Interface mutations in a minibinder designed against a bacterial DNA polymerase

Target, a bacterial DNA polymerase or one domain of it: MNQPIVWVHGDCLSPKNPALQEYANAPAVWVWDDALITEWQLSLKRLTFIYECLLELPVVIRRGDVAQEILAFSQEHNANLVVTAASPSPRFNDICKQIEHSVAVEVLEVEPFFEYDGYIDLKRFSRYWKVAEKYVFE

Starting minibinder, 63 residues: MPEIDILIELLMRAVKQNDPETAERLVRLIERQLPPGGRARLYEDDDGNIYVVFSDGRAIRLN

Predicted complex (target, then binder):
């Protein structure tokens, strides 16, 4: 039986990552992509912080191109699904599209760290239900 | 171990940037990747070469 893999990226480096929580028994991977690090000019202090976070997460570290290493990891584990947390990064959708050519991708919404003055962001809690209810019951 | 290689490369950057605080953080992270009892420390020789030295006797030049 195939199981999913979890892709952890820099926009959700937390044990509360919904992909890690919902798929706690699935293999999880972080990709150390030197080309992206150079292109985004990530500082030494930021990279050190990222590594400190990674040591507290149940992830395996790979090194290479993000999409290529995620596809290789999925093949190693015979996965038919890659699960990941949503990211506002401009490259996130492009990477997901690259992966989707070979393996399905499930993107989970992340609860934002913010305080509402009497409002609740229902978009994160009802997104799946609203979409599924519309198409399933119509 | 790609994890140790990544950390060594970051440590080289810290040394070349003259950032001793970050270098010490990275040495501690390297130690966490070693087998139990493994230790690492920085060493500078008289010529200004800086190394990370491991308790098993290995040394890697950082600059």

The site on the target is a helical surface carrying Leu44, Lys45, Leu47, Thr48, Phe49, Tyr51, Glu52, Leu55 and Glu56, together with loop residue Leu42 and strand residues Trp32, Val60, Ile61 and Arg63. The binder meets it with two helices. In the starting design, the first lies against the target's Trp32, Leu44, Leu47, Tyr51, Ile61 and Arg63, while the second runs along the target's helical surface from Leu44 to Glu56. All structures here are models, and the effects on binding are computed estimates that have not been tested by experiment. Each candidate carries mutations in the binder and is compared with the current lead, initially the starting design.

The first candidate combines L7M and L10I in the first helix, and predicted binding is greatly reduced. In the starting design, Leu7 rests on the target's Tyr51, and Leu10 fits among the target's Trp32, Leu44 and Leu47. The candidate has no reliable bound arrangement, so its contacts cannot be described. Both replacements are hydrophobic, which suggests that shape matters here: methionine is longer and more flexible than leucine, and isoleucine branches closer to the backbone. Either could be responsible.

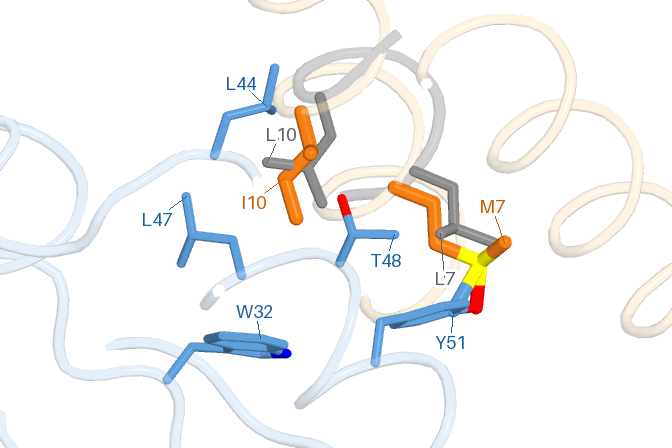
L7M and L10I near the target's Trp32, Leu44, Leu47, Thr48 and Tyr51, with old side chains in gray, new ones in orange and target residues in blue. Each close-up shows one of several predicted models, with close polar atoms joined by dashes; the text counts only contacts that most of the models share.

T22I, in the second helix, is predicted to improve binding. Thr22 touches the target's Leu44 and forms a hydrogen bond with its Lys45, whereas Ile22 packs against both. The binder shifts, and its Asp19 loses a salt bridge to Lys45. The likely explanation is that nonpolar contact with the leucine and the hydrocarbon stem of the lysine is worth more than these polar interactions, for which water competes. This candidate becomes the current lead.

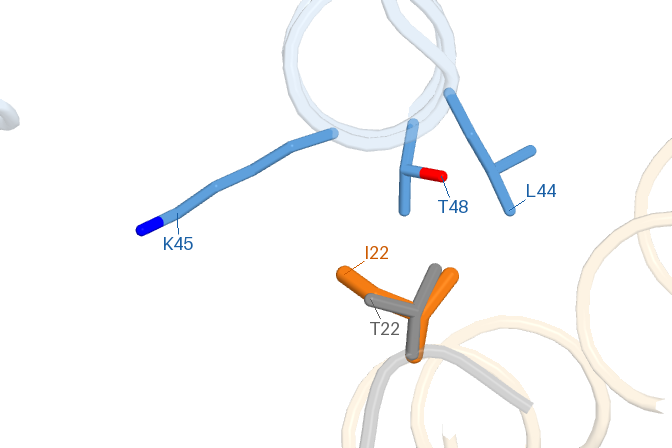
T22I beside the target's Leu44, Lys45 and Thr48.

With E3I in the first helix and R32I in the second, the design is expected to be a weaker binder. Ile3 lies against the target's Tyr51 and Ile61, just as Glu3 does. Ile32 keeps the contact that Arg32 makes with the target's Leu55 but cannot form its salt bridge to Glu56, and the binder moves. Losing that charge pair is a plausible cost, although the two mutations are not separated. The lead is retained.

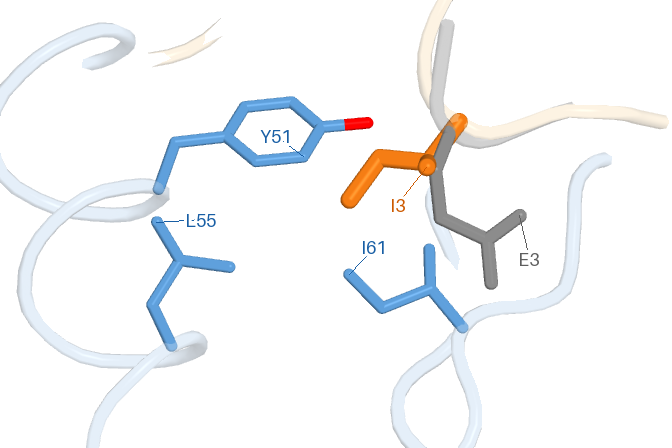
E3I with the target's Tyr51, Leu55 and Ile61.

E3D leaves predicted binding essentially unchanged. Aspartate keeps the negative charge but is one carbon shorter, and in a shifted pose it only grazes the target's Tyr51 and no longer reaches Ile61. The packing of the binder's Glu3 side chain therefore seems to contribute little. The mutation is not carried forward.

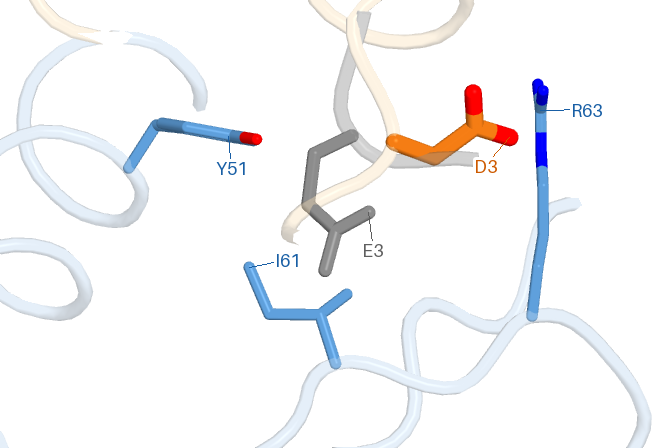
E3D near the target's Tyr51, Ile61 and Arg63.

A candidate pairing E9R with R32I is much less likely to bind, by the model. In the current lead, Glu9 of the first helix forms a salt bridge with the target's Arg63, though it also lies near the like-charged Asp34, and Arg32 pairs with the target's Glu56. No dependable complex emerges for the candidate. The mutations remove both charge pairs and would place a positive charge beside Arg63, which may together explain the result.

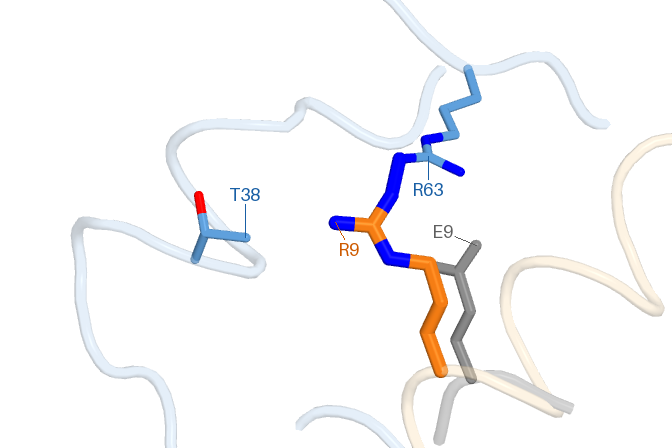
E9R near the target's Thr38 and Arg63.

L7W is strongly disfavored by the calculation. Trp7 still lies on the target's Tyr51, as Leu7 does, but the binder is displaced. In its second helix, Ile22 loses contact with the target's Lys45 and Arg25 with Thr48. The large indole ring probably cannot be accommodated without disturbing packing elsewhere.

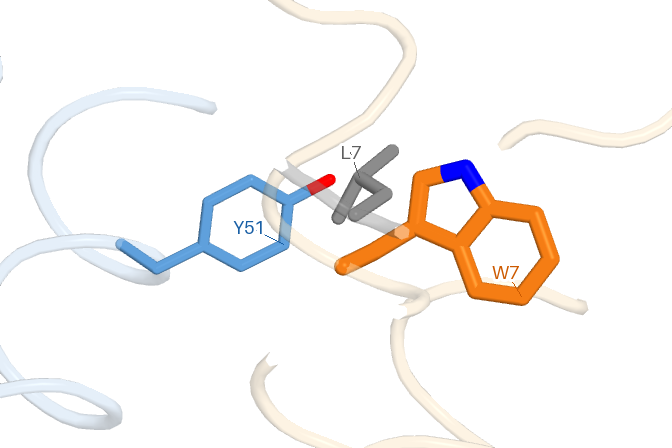
L7W against the target's Tyr51.

L7P is predicted to impair binding severely. The contact between the binder's Leu7 and the target's Tyr51 gives way to a model with no well-defined docking position. Proline has a shorter reach than leucine and lacks the backbone NH used in helical hydrogen bonding, so it may unsettle the first helix in this sequence.

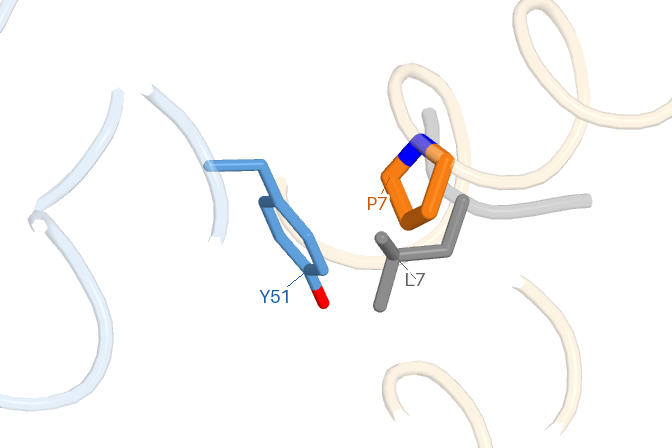
L7P beside the target's Tyr51.

When I6D and L26A are introduced together, predicted binding is sharply reduced. Ile6 of the first helix normally sits among the target's Trp32, Tyr51 and Arg63, and Leu26 of the second covers its Thr48. The candidate cannot be placed on the target with confidence. Aspartate would bring a charge into a largely aromatic patch, and alanine would leave space over Thr48. Both helices lose a hydrophobic side chain, and their shares of the penalty are unknown.

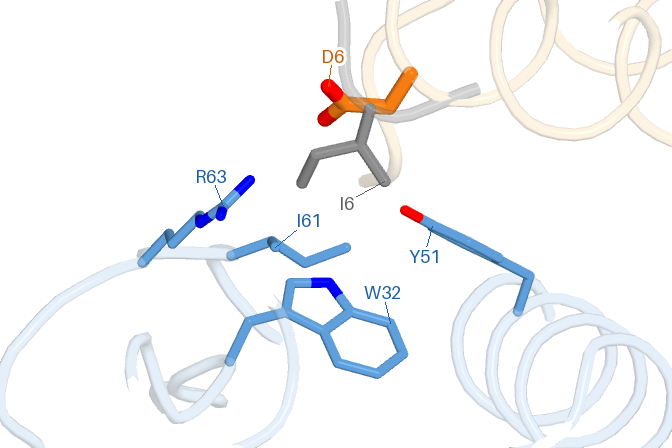
I6D among the target's Trp32, Tyr51, Ile61 and Arg63.

The combination of I6L and R32M is expected to give a much weaker binder. Leu6 retains the target's Trp32 and Tyr51 but loses the contact that Ile6 makes with Arg63. Met32 stays on the target's Leu55 without the arginine's salt bridge to Glu56. The pose changes, and the binder's Glu9 moves away from the target's Asp34. Any relief of that repulsion is apparently outweighed by the altered fit at position 6, the lost charge pair, or both.

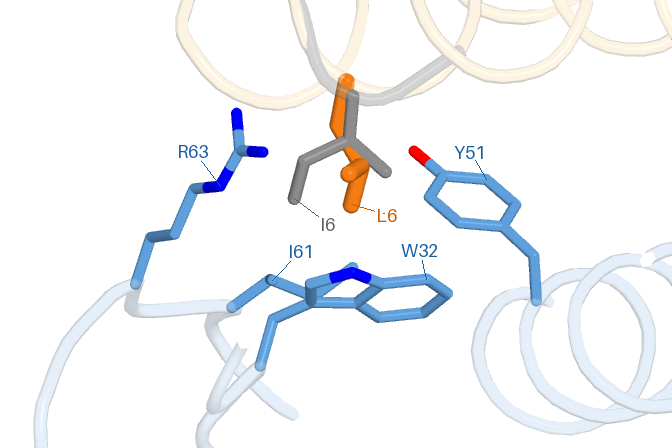
I6L among the target's Trp32, Tyr51, Ile61 and Arg63.

For R13E with L29I, predicted binding is about the same as for the current lead. Glu13, in the first helix, touches the target's Leu44 as Arg13 does, presumably through the hydrocarbon stem that both possess. Ile29, in the second, keeps the contacts of Leu29 with the target's Tyr51 and Glu52 and adds Leu55. The binder shifts and brings its Gln17 onto Leu44, but these additions yield no clear benefit, and neither mutation is kept.

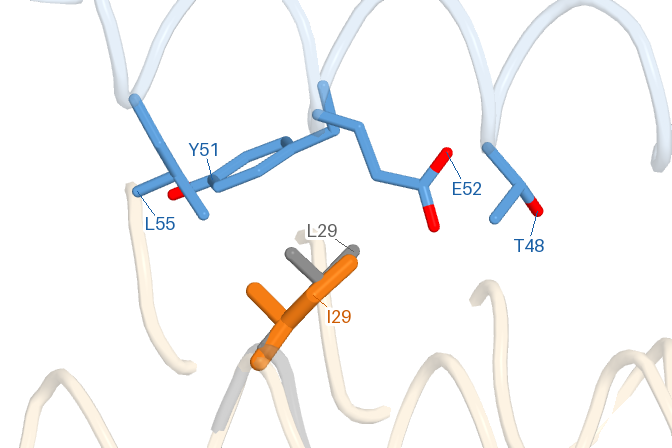
L29I, from the candidate that also carries R13E, with the target's Thr48, Tyr51, Glu52 and Leu55.

L29I on its own also leaves predicted binding effectively unchanged. Ile29 again adds the target's Leu55 to Tyr51 and Glu52, while the accompanying movement takes the binder's Arg25 off the target's Thr48. The gain and loss may cancel. Comparison with the preceding candidate suggests that reversing the charge at binder position 13 has little effect. The current lead still carries only T22I.

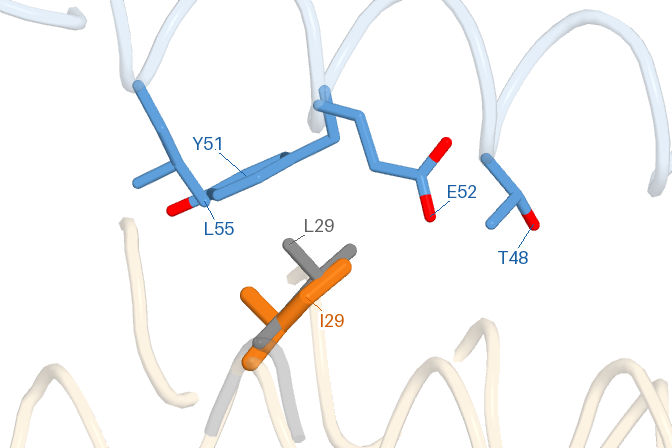
L29I alone, with the target's Thr48, Tyr51, Glu52 and Leu55.

I6M makes the design less likely to bind, by the model. Met6 reaches the same target residues as Ile6, namely Trp32, Tyr51 and Arg63, but the binder settles differently. Its Leu29 gains the target's Leu55 and its Glu9 leaves Asp34, while its Leu10 loses Trp32. Compact, branched isoleucine may seat the first helix better than flexible methionine does, allowing the binder's Ile6 and Leu10 to share the tryptophan.

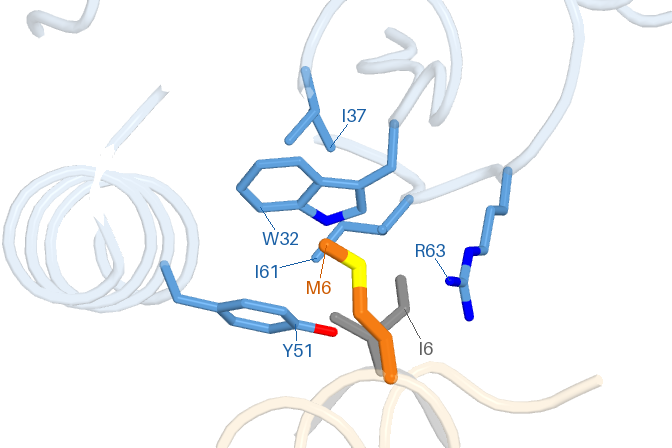
I6M among the target's Trp32, Ile37, Tyr51, Ile61 and Arg63.

R25Y and L26N, adjacent mutations in the second helix, are together heavily disfavored by the calculation. In the current lead, Arg25 and Leu26 both lie against the target's Thr48, and Arg25 forms a salt bridge with its Glu52. The model finds no convincing binding mode for the candidate. Tyrosine cannot supply the positive charge, and asparagine is smaller and more polar than leucine, so either could undermine the middle of this helix's interface.

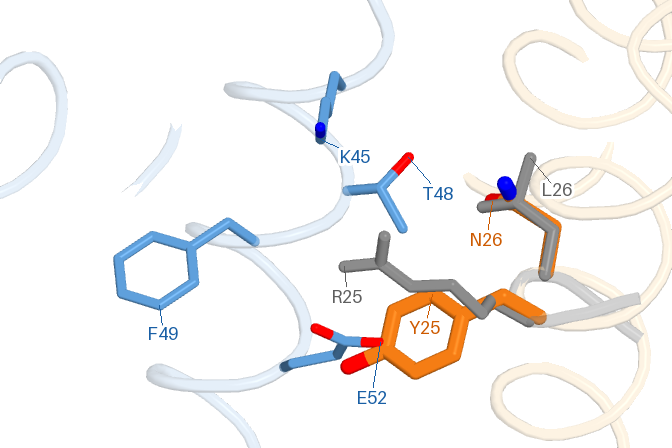
R25Y and L26N laid onto the current lead's pose, with the target's Lys45, Thr48, Phe49 and Glu52.

L7N yields what is expected to be a far weaker binder. Its position on the target is unresolved, leaving no identifiable replacement for the contact of Leu7 with the target's Tyr51. A polar amide is probably a poor substitute for leucine against the aromatic ring, and asparagine is also less suited to a helix.

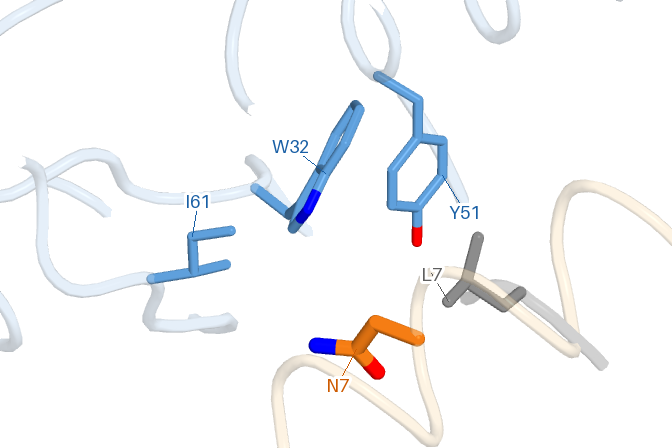
L7N near the target's Trp32, Tyr51 and Ile61.

With L7P and Q33K together, predicted binding is improved. Pro7 takes over the contact of Leu7 with the target's Tyr51. In the second helix, Gln33 only brushes the target's Tyr51 and Leu55, whereas Lys33 packs against Leu55, probably through its long hydrocarbon stem. The binder repositions so that its Pro2 meets the target's Arg63 and its Leu29 meets Leu55, although its Arg25 loses the salt bridge to Glu52. Since L7P alone is strongly disfavored in the same lead, Q33K makes the difference, perhaps by supporting a pose that accommodates proline. Q33K is not tested alone, so whether proline itself helps is unknown. This candidate becomes the current lead.

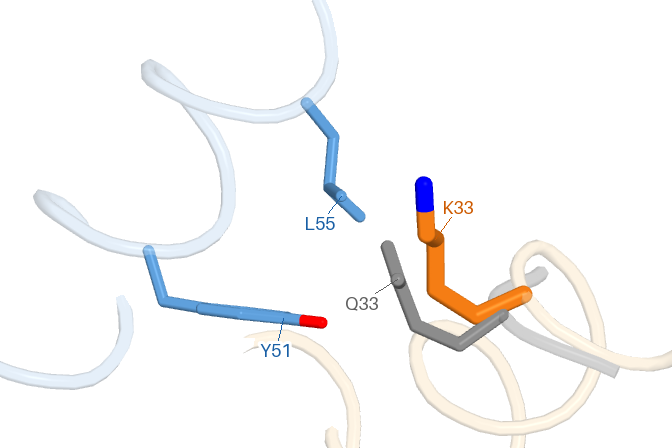
Q33K beside the target's Tyr51 and Leu55.

Adding M1P and L29I to this lead is favored by the calculation. Neither methionine nor proline at the binder's N-terminus makes a persistent contact with the target, and Ile29 touches the same target residues as Leu29 now does: Tyr51, Glu52 and Leu55. The differences lie nearby, where the binder's Arg25 regains its salt bridge to Glu52 and its Lys33 extends onto Tyr51. The second helix may thus fit more closely, but L29I is neutral in the earlier lead and M1P is not isolated, so the gain belongs to the pair. Both are carried forward in the new lead.

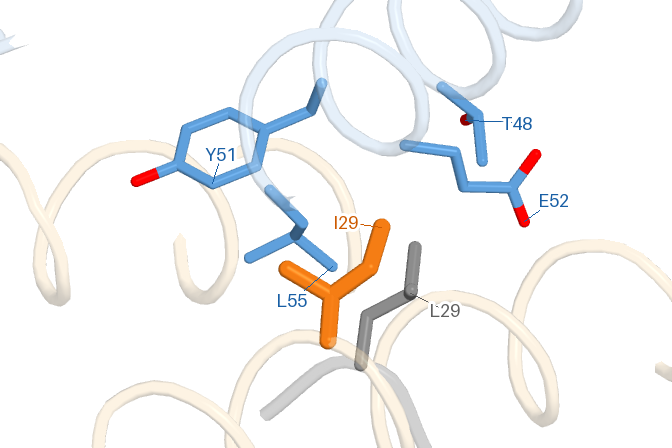
L29I, from the candidate that also carries M1P, with the target's Thr48, Tyr51, Glu52 and Leu55.

D5E and Q17E, both in the first helix, are predicted to impair binding greatly. Binder position 5 has no stable contact with the target before or after mutation, and position 17 only skims the target's Leu44 as either glutamine or glutamate. The candidate carries more negative charge, but its contacts do not explain the result. The current lead is retained.

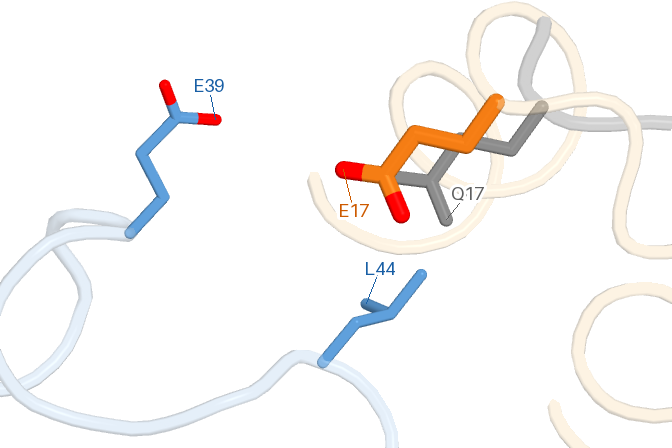
Q17E near the target's Glu39 and Leu44.

The best design overall carries M1P, L7P, T22I, L29I and Q33K. It is expected to be a much stronger binder than the starting design, and its interface is modeled with confidence.

Final sequence: PPEIDIPIELLMRAVKQNDPEIAERLVRIIERKLPPGGRARLYEDDDGNIYVVFSDGRAIRLN

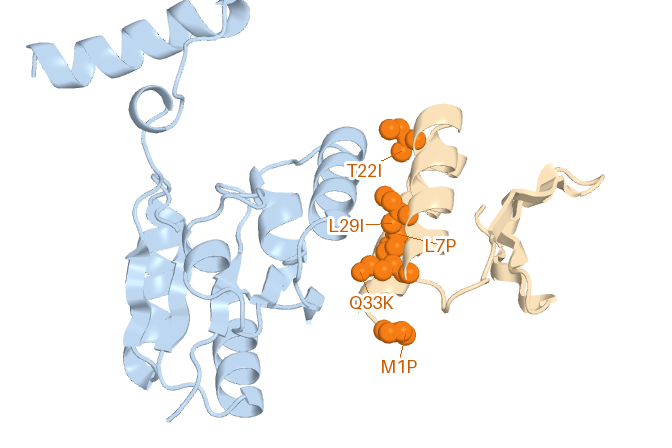
The final complex, with the target in pale blue, the binder in pale orange and the side chains that differ from the start as orange spheres.

The predictions favor a closely fitted hydrophobic interface on both binder helices. In the first, Ile6 and Leu10 together cover the target's Trp32, Leu44, Leu47 and Tyr51, and no candidate altering either is favored. Position 7, against Tyr51, suits leucine, or proline when Lys33 is present; bulky tryptophan and polar asparagine are disfavored. In the second helix, the clearest single gain comes from isoleucine at position 22, against the target's Leu44 and Lys45. The preferred design also keeps Leu26 over the target's Thr48 and places Ile29 and Lys33 against its Tyr51 and Leu55.

Around this packing, the predictions favor keeping complementary charges: the binder's Glu9, Arg25 and Arg32 pair with the target's Arg63, Glu52 and Glu56, respectively. Every candidate replacing one of these is disfavored, although each carries a second mutation. Binder positions 3 and 13 appear more tolerant, and in the final design Glu3 forms a backbone hydrogen bond with the target's Tyr51. The models argue against putting small or polar residues in the hydrophobic contacts, combining D5E with Q17E, or assuming that one nonpolar side chain can stand in for another.